Engineer: The target is the phosphohistidine phosphatase SixA from Pseudomonadota.

Target sequence: MELILWRHAEAEDGVPDASRRLTEKGMKQAQSMAQWLKPRLPKHTRIIVSPAKRTQQTVAALCDTYETLEEVGTSTTADKVLATVNWPYEEGAVIVVGHQPTLGQIAAAILGNPYASFSVKKGSIWWLSSKAKDLSSNGSLRLVMVPDMI

Starting binder sequence: QDAFSDKIIEVAVDLAKDFLAQFLEQHPGIKSAIYTHTLDDLITGELPLKFNLKGKFEGDKVKMELTLTDEKGNEKKVEETLDKSELKFDNSS

Analyst: Every structure and outcome here is predicted, and none is measured.

Engineer: Does F19L + N91T tend to improve or spoil binding?

Analyst: It spoils predicted binding badly, so the start stands. The binder's Leu19 still rests on target Phe118, as Phe19 does, and Thr91 keeps Asn91's contact with target Pro101. Losing an aromatic partner for Phe118 may matter, but the contacts neither explain the drop nor single out a replacement.

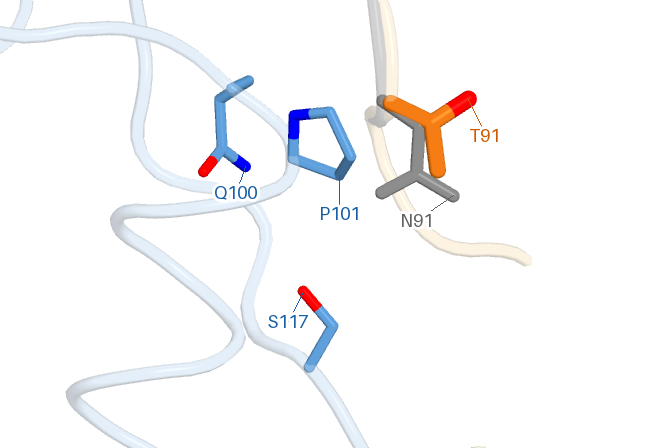
N91T beside target Gln100, Pro101 and Ser117, with the old side chain gray, the new one orange and target residues blue. Dashes in these pictures mark polar contacts in a single prediction; only those that persist from model to model count as bonds in the text.

Engineer: What does D41G + F89L do to affinity?

Analyst: It lowers predicted affinity sharply, and neither is kept. Binder loop position 41 only grazes target Arg142 either way. Phe89, in the binder's tail, lies against target Ser117 and Phe118, whereas leucine reaches only Ser117. Contacts with target Val144 and a salt bridge to Asp148 also disappear. The missing ring or a floppier glycine loop could be responsible.

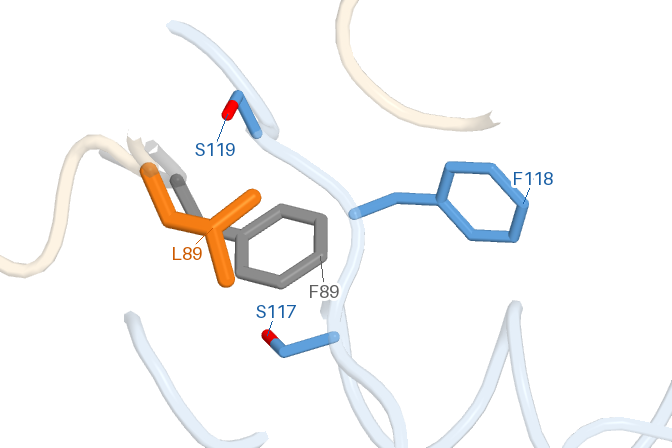
F89L with target Ser117, Phe118 and Ser119.

Engineer: Does K88R give better affinity than the best design so far?

Analyst: No, predicted affinity is about equal, so lysine stays. Both positive side chains merely brush target Ser119 from the binder's tail. Binder Ile8 gains contact with target Met149, without evident benefit.

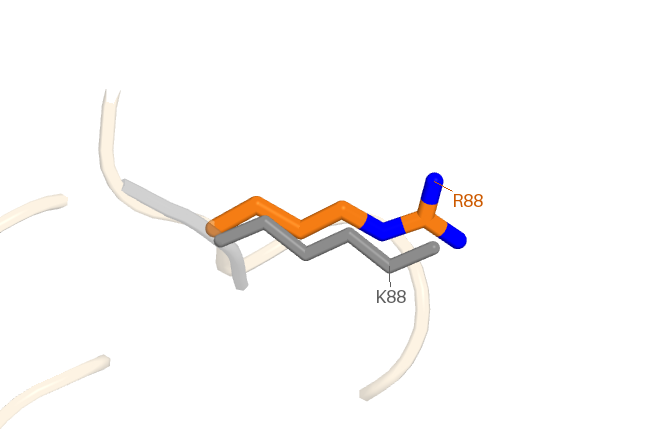
K88R, with no target residue near enough to draw.

Engineer: Does E46D weaken or strengthen the binder's grip?

Analyst: It strengthens the modelled grip and is carried forward. Glu46, in a binder loop, has no lasting partner on the target. Asp46 nestles against target Trp36, hydrogen-bonds to it and forms a salt bridge with target Arg40. The charge is the same, so the shorter side chain probably holds the carboxylate where it can engage both.

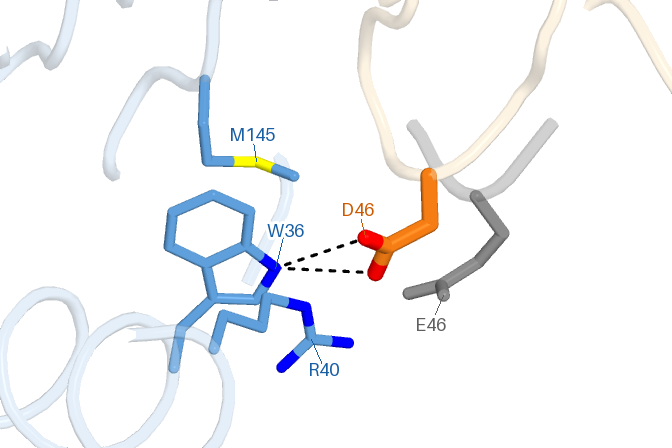
E46D with target Trp36, Arg40 and Met145.

Engineer: Does K88Q + F89H improve binding or spoil it?

Analyst: It is predicted to spoil it, and both are dropped. Neither new residue holds on to the target, so the packing of binder Phe89 against target Ser117 and Phe118 is gone. Binder Asp90 also stops leaning on target Ser119. Histidine may be too polar for this patch, though the pair leaves its share uncertain.

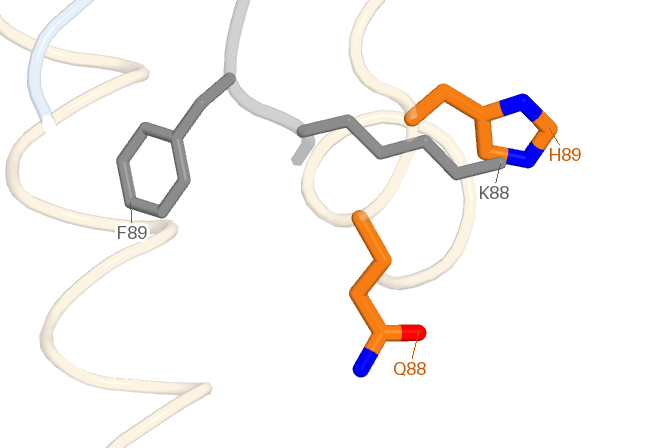
K88Q + F89H, with the old binder laid onto the new pose and no target residue near enough to draw.

Engineer: How does Q22N + D46E affect affinity?

Analyst: Computed affinity falls, so the E46D design stands. On the binder's first helix, Asn22 keeps much the same contacts as Gln22, with target Asn113, Ala116, Ser117 and Phe118. Binder Glu46 retains the salt bridge to target Arg40 but loses Trp36. Given the earlier E46D result, that reversal is the likely cause.

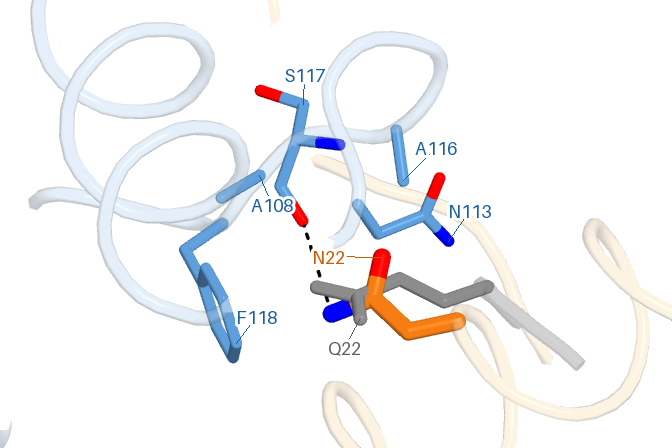
Q22N with target Ala108, Asn113, Ala116, Ser117 and Phe118.

Engineer: Does S93P beat the best design so far on affinity?

Analyst: No, the two are predicted to be about level, and serine stays. Either residue at the binder's tip only skims target Arg7, His8, Arg20 and Gln100. Binder Ser92 loses a side-chain hydrogen bond to Arg7, apparently at little cost.

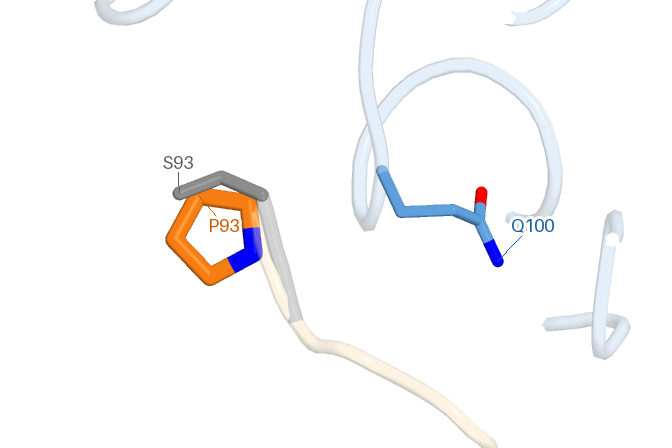
S93P beside target Gln100.

Engineer: Is the grip weaker or stronger with Q22Y + Q26Y?

Analyst: Weaker, by prediction, so neither is kept. Binder Tyr22 hydrogen-bonds to the target backbone at Leu111 and Asn113, but gives up glutamine's contacts with Ala116 and Ser117. Binder Tyr26 loses Gln26's hydrogen bond to Asn113. The bulky rings may shift the helix, since binder Val11 and Leu15 also lose some packing, while the tail trades partners.

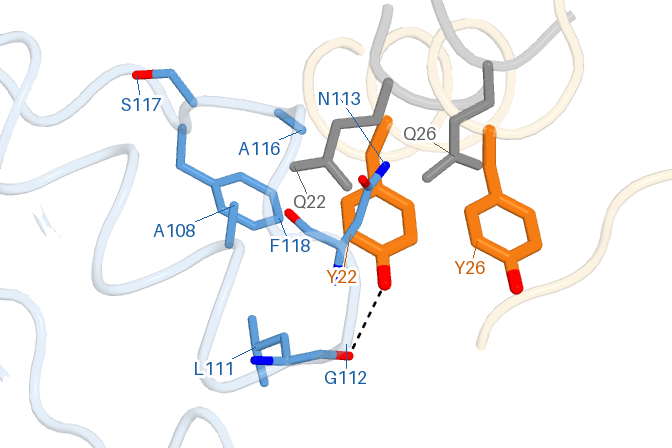
Q22Y + Q26Y with target residues including Leu111, Asn113, Ala116, Ser117 and Phe118.

Engineer: Does Q22N alone tend to help or harm binding?

Analyst: It seems to do neither in the predictions, so the best design so far is unchanged. Binder Asn22 lets go of target Asn113 and Phe118, but still touches Ala116 and hydrogen-bonds to the Ser117 backbone. The shorter amide appears sufficient, which supports blaming D46E for the earlier pair's decline.

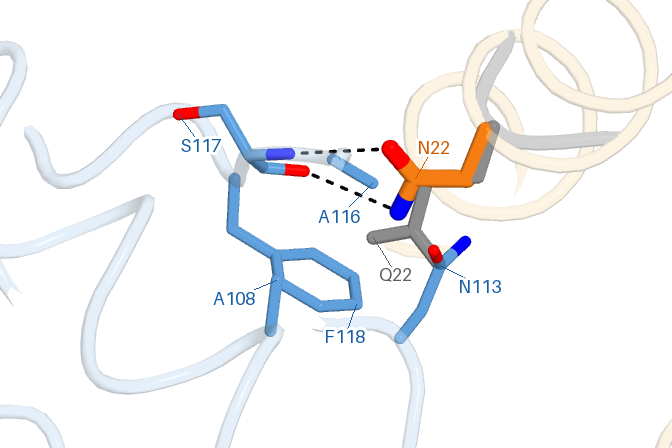
Q22N alone, with target Ala108, Asn113, Ala116, Ser117 and Phe118.

Engineer: What happens to affinity with D18S + D41H?

Analyst: Predicted affinity drops steeply, and both are discarded. Asp18, on the binder's first helix, hydrogen-bonds to the backbone and side chain of target Ser119. Serine keeps only the contact with target Phe118, and binder Gln22 and Asp90 lose hydrogen bonds to the same loop. Binder position 41 stays peripheral, so D18S is the likelier cause, though it is not isolated.

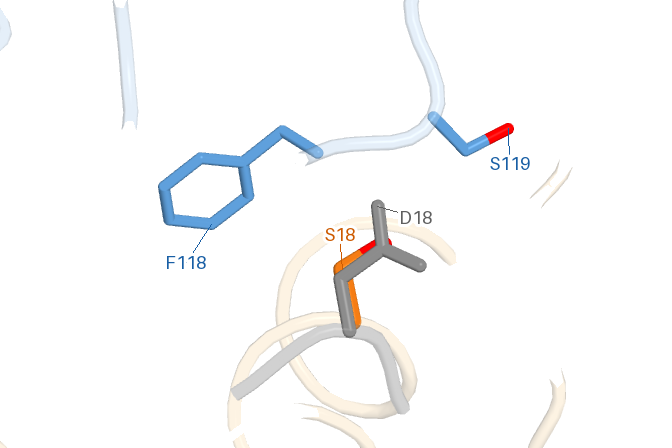
D18S with target Phe118 and Ser119.

Engineer: Is affinity better with E25V than in the best design so far?

Analyst: No, it is expected to be about equal, and glutamate stays. This binder helix position hardly reaches target Tyr115 with either side chain, so its charge probably contributes little.

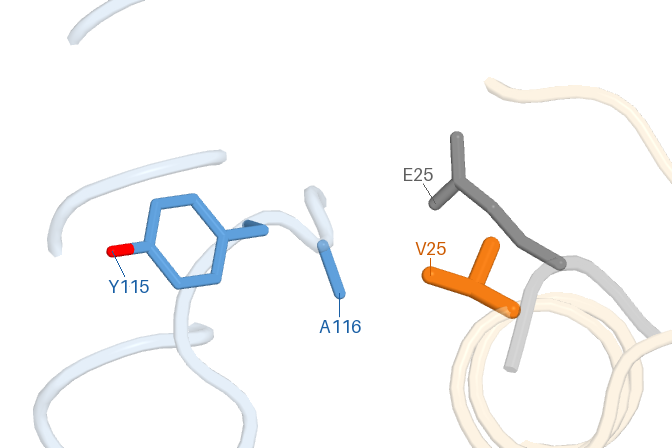
E25V with target Tyr115 and Ala116.

Engineer: Does F89N loosen or tighten the grip?

Analyst: It greatly loosens the modelled grip, so phenylalanine stays. Binder Asn89 hydrogen-bonds to the backbone of target Ser117, but the ring's packing against Ser117 and Phe118 vanishes, and binder Asn91 leaves target Pro101. Alongside the leucine and histidine variants, this single replacement suggests that a large, nonpolar ring seats the tail.

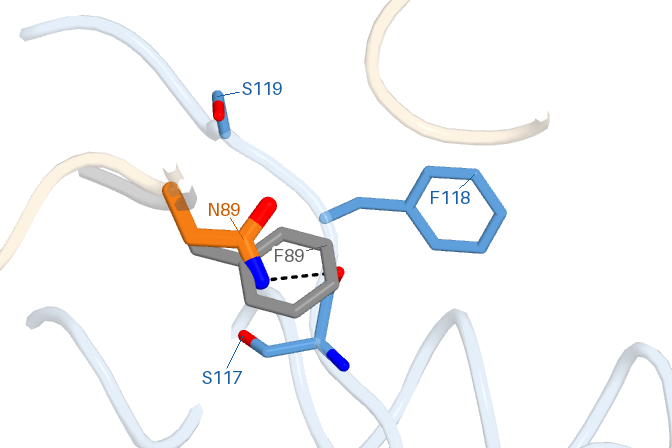
F89N with target Ser117, Phe118 and Ser119.

Engineer: Does L15K improve or spoil binding?

Analyst: It severely spoils predicted binding and is rejected. Leu15, on the binder's first helix, sits against target Phe118, Trp126 and Leu141. The lysine variant cannot be placed reliably, so its contacts are unknown, but burying a charge in that hydrophobic patch would probably be costly.

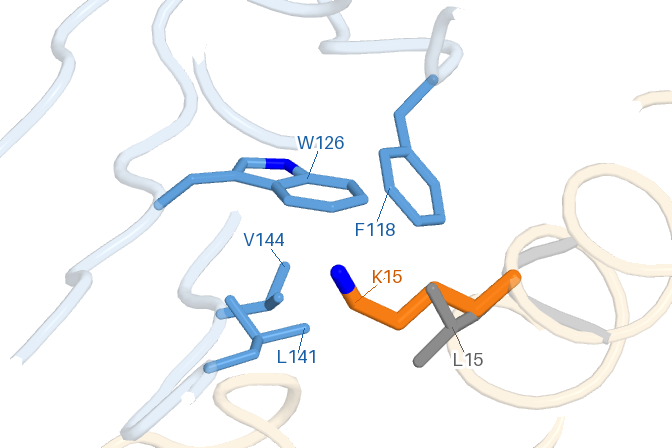
L15K laid onto the earlier design's pose, with target Phe118, Trp126, Leu141 and Val144.

Engineer: What does Q22N + T44V do to affinity?

Analyst: It raises predicted affinity, and both join E46D in the best design so far. Binder Asn22 again keeps target Ala116 and Ser117. On the binder's second strand, Thr44 hydrogen-bonds to the backbone of target Val144. Valine cannot make that side-chain bond and only grazes Val144 and Met149, but binder Gly45 now pairs with Val144 backbone to backbone. Since Q22N alone is neutral, T44V probably drives the gain, perhaps by favoring longer strand pairing.

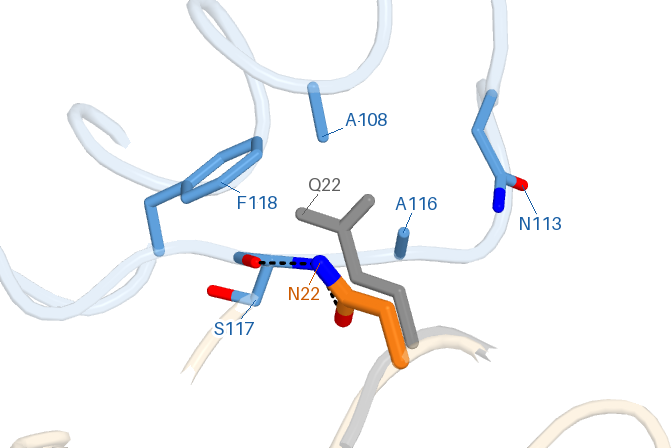
Q22N from this pair, with target Ala108, Asn113, Ala116, Ser117 and Phe118.

Engineer: Does K7H give better affinity than that design?

Analyst: No, computed affinity is about the same, so lysine stays. Lys7, on the binder's first helix, forms a salt bridge with target Asp148. Histidine instead hydrogen-bonds to that residue's backbone and rests against it and Met149, which may be an even trade.

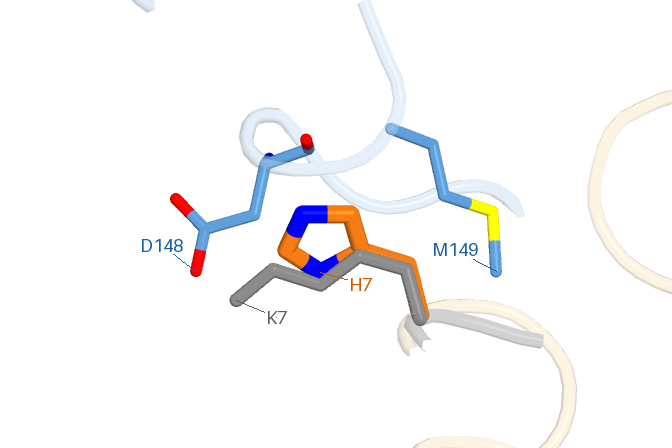
K7H with target Asp148 and Met149.

Engineer: Does K7E + N91R weaken or strengthen the grip?

Analyst: The predicted grip is essentially unchanged, and neither is adopted. Binder Glu7 still touches target Asp148, without the salt bridge, while Arg91 only brushes target Pro101, where Asn91 sits snugly. Unless the replacements offset each other, neither original interaction looks essential.

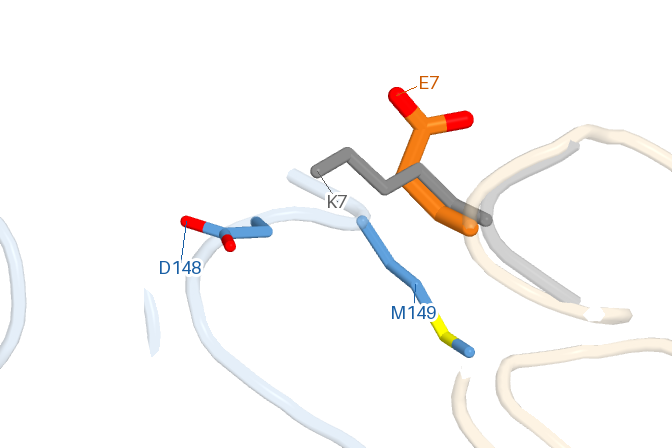
K7E with target Asp148 and Met149.

Engineer: Does D18L + N22D tend to improve or spoil binding?

Analyst: It is predicted to spoil it badly, so both are dropped. Binder Leu18 lies against target Phe118, Ser119 and Trp126 but cannot make aspartate's hydrogen bonds. Binder Asp22 bonds to target Asn113 and loses Ala116 and Ser117. Binder Val11 and Leu15 shed some packing, while Asp14 gains a salt bridge to target Lys121. Lost hydrogen bonding to the target loop is a plausible cause, through either replacement.

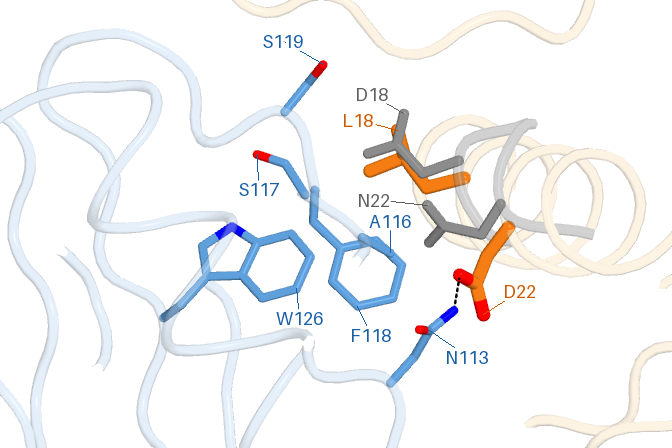
D18L + N22D with target Asn113, Ala116, Ser117, Phe118, Ser119 and Trp126.

Engineer: Which design is best overall?

Analyst: The one carrying Q22N + T44V + E46D. It is predicted to bind far better than the start, with a confidently modelled interface.

Its sequence: QDAFSDKIIEVAVDLAKDFLANFLEQHPGIKSAIYTHTLDDLIVGDLPLKFNLKGKFEGDKVKMELTLTDEKGNEKKVEETLDKSELKFDNSS

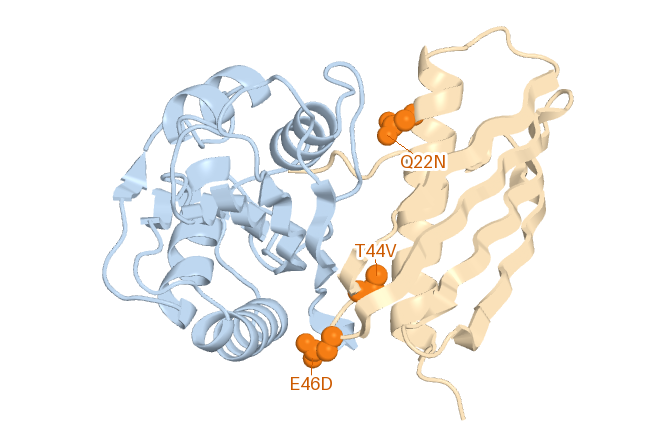
The whole final complex, with the target pale blue, the binder pale orange and side chains that differ from the start as orange spheres.

Engineer: What does this target want from a binder?

Analyst: The predictions favor a nonpolar helix face, with binder Leu15 against target Phe118, Trp126 and Leu141, flanked by binder Val11 and Phe19. Beside it, they favor hydrogen bonds to the target loop: binder Asp18 to target Ser119, and an amide at binder position 22, asparagine or glutamine, to the backbone of target Ser117. The binder's tail does best with Phe89 against that loop, while its Asp90 and Ser92 engage target Arg7.

Along the target strand, they favor backbone pairing from binder Ile43 and Gly45, with valine between them, followed by the short acid Asp46 reaching both target Trp36 and Arg40. Binder positions 7, 25, 88 and 93 appear tolerant of the replacements tried.

They disfavor lysine at binder position 15, the longer glutamate at 46 and smaller or more polar residues at 89. On evidence from paired replacements only, they also argue against giving up Asp18 or Phe19, or putting tyrosines at both 22 and 26.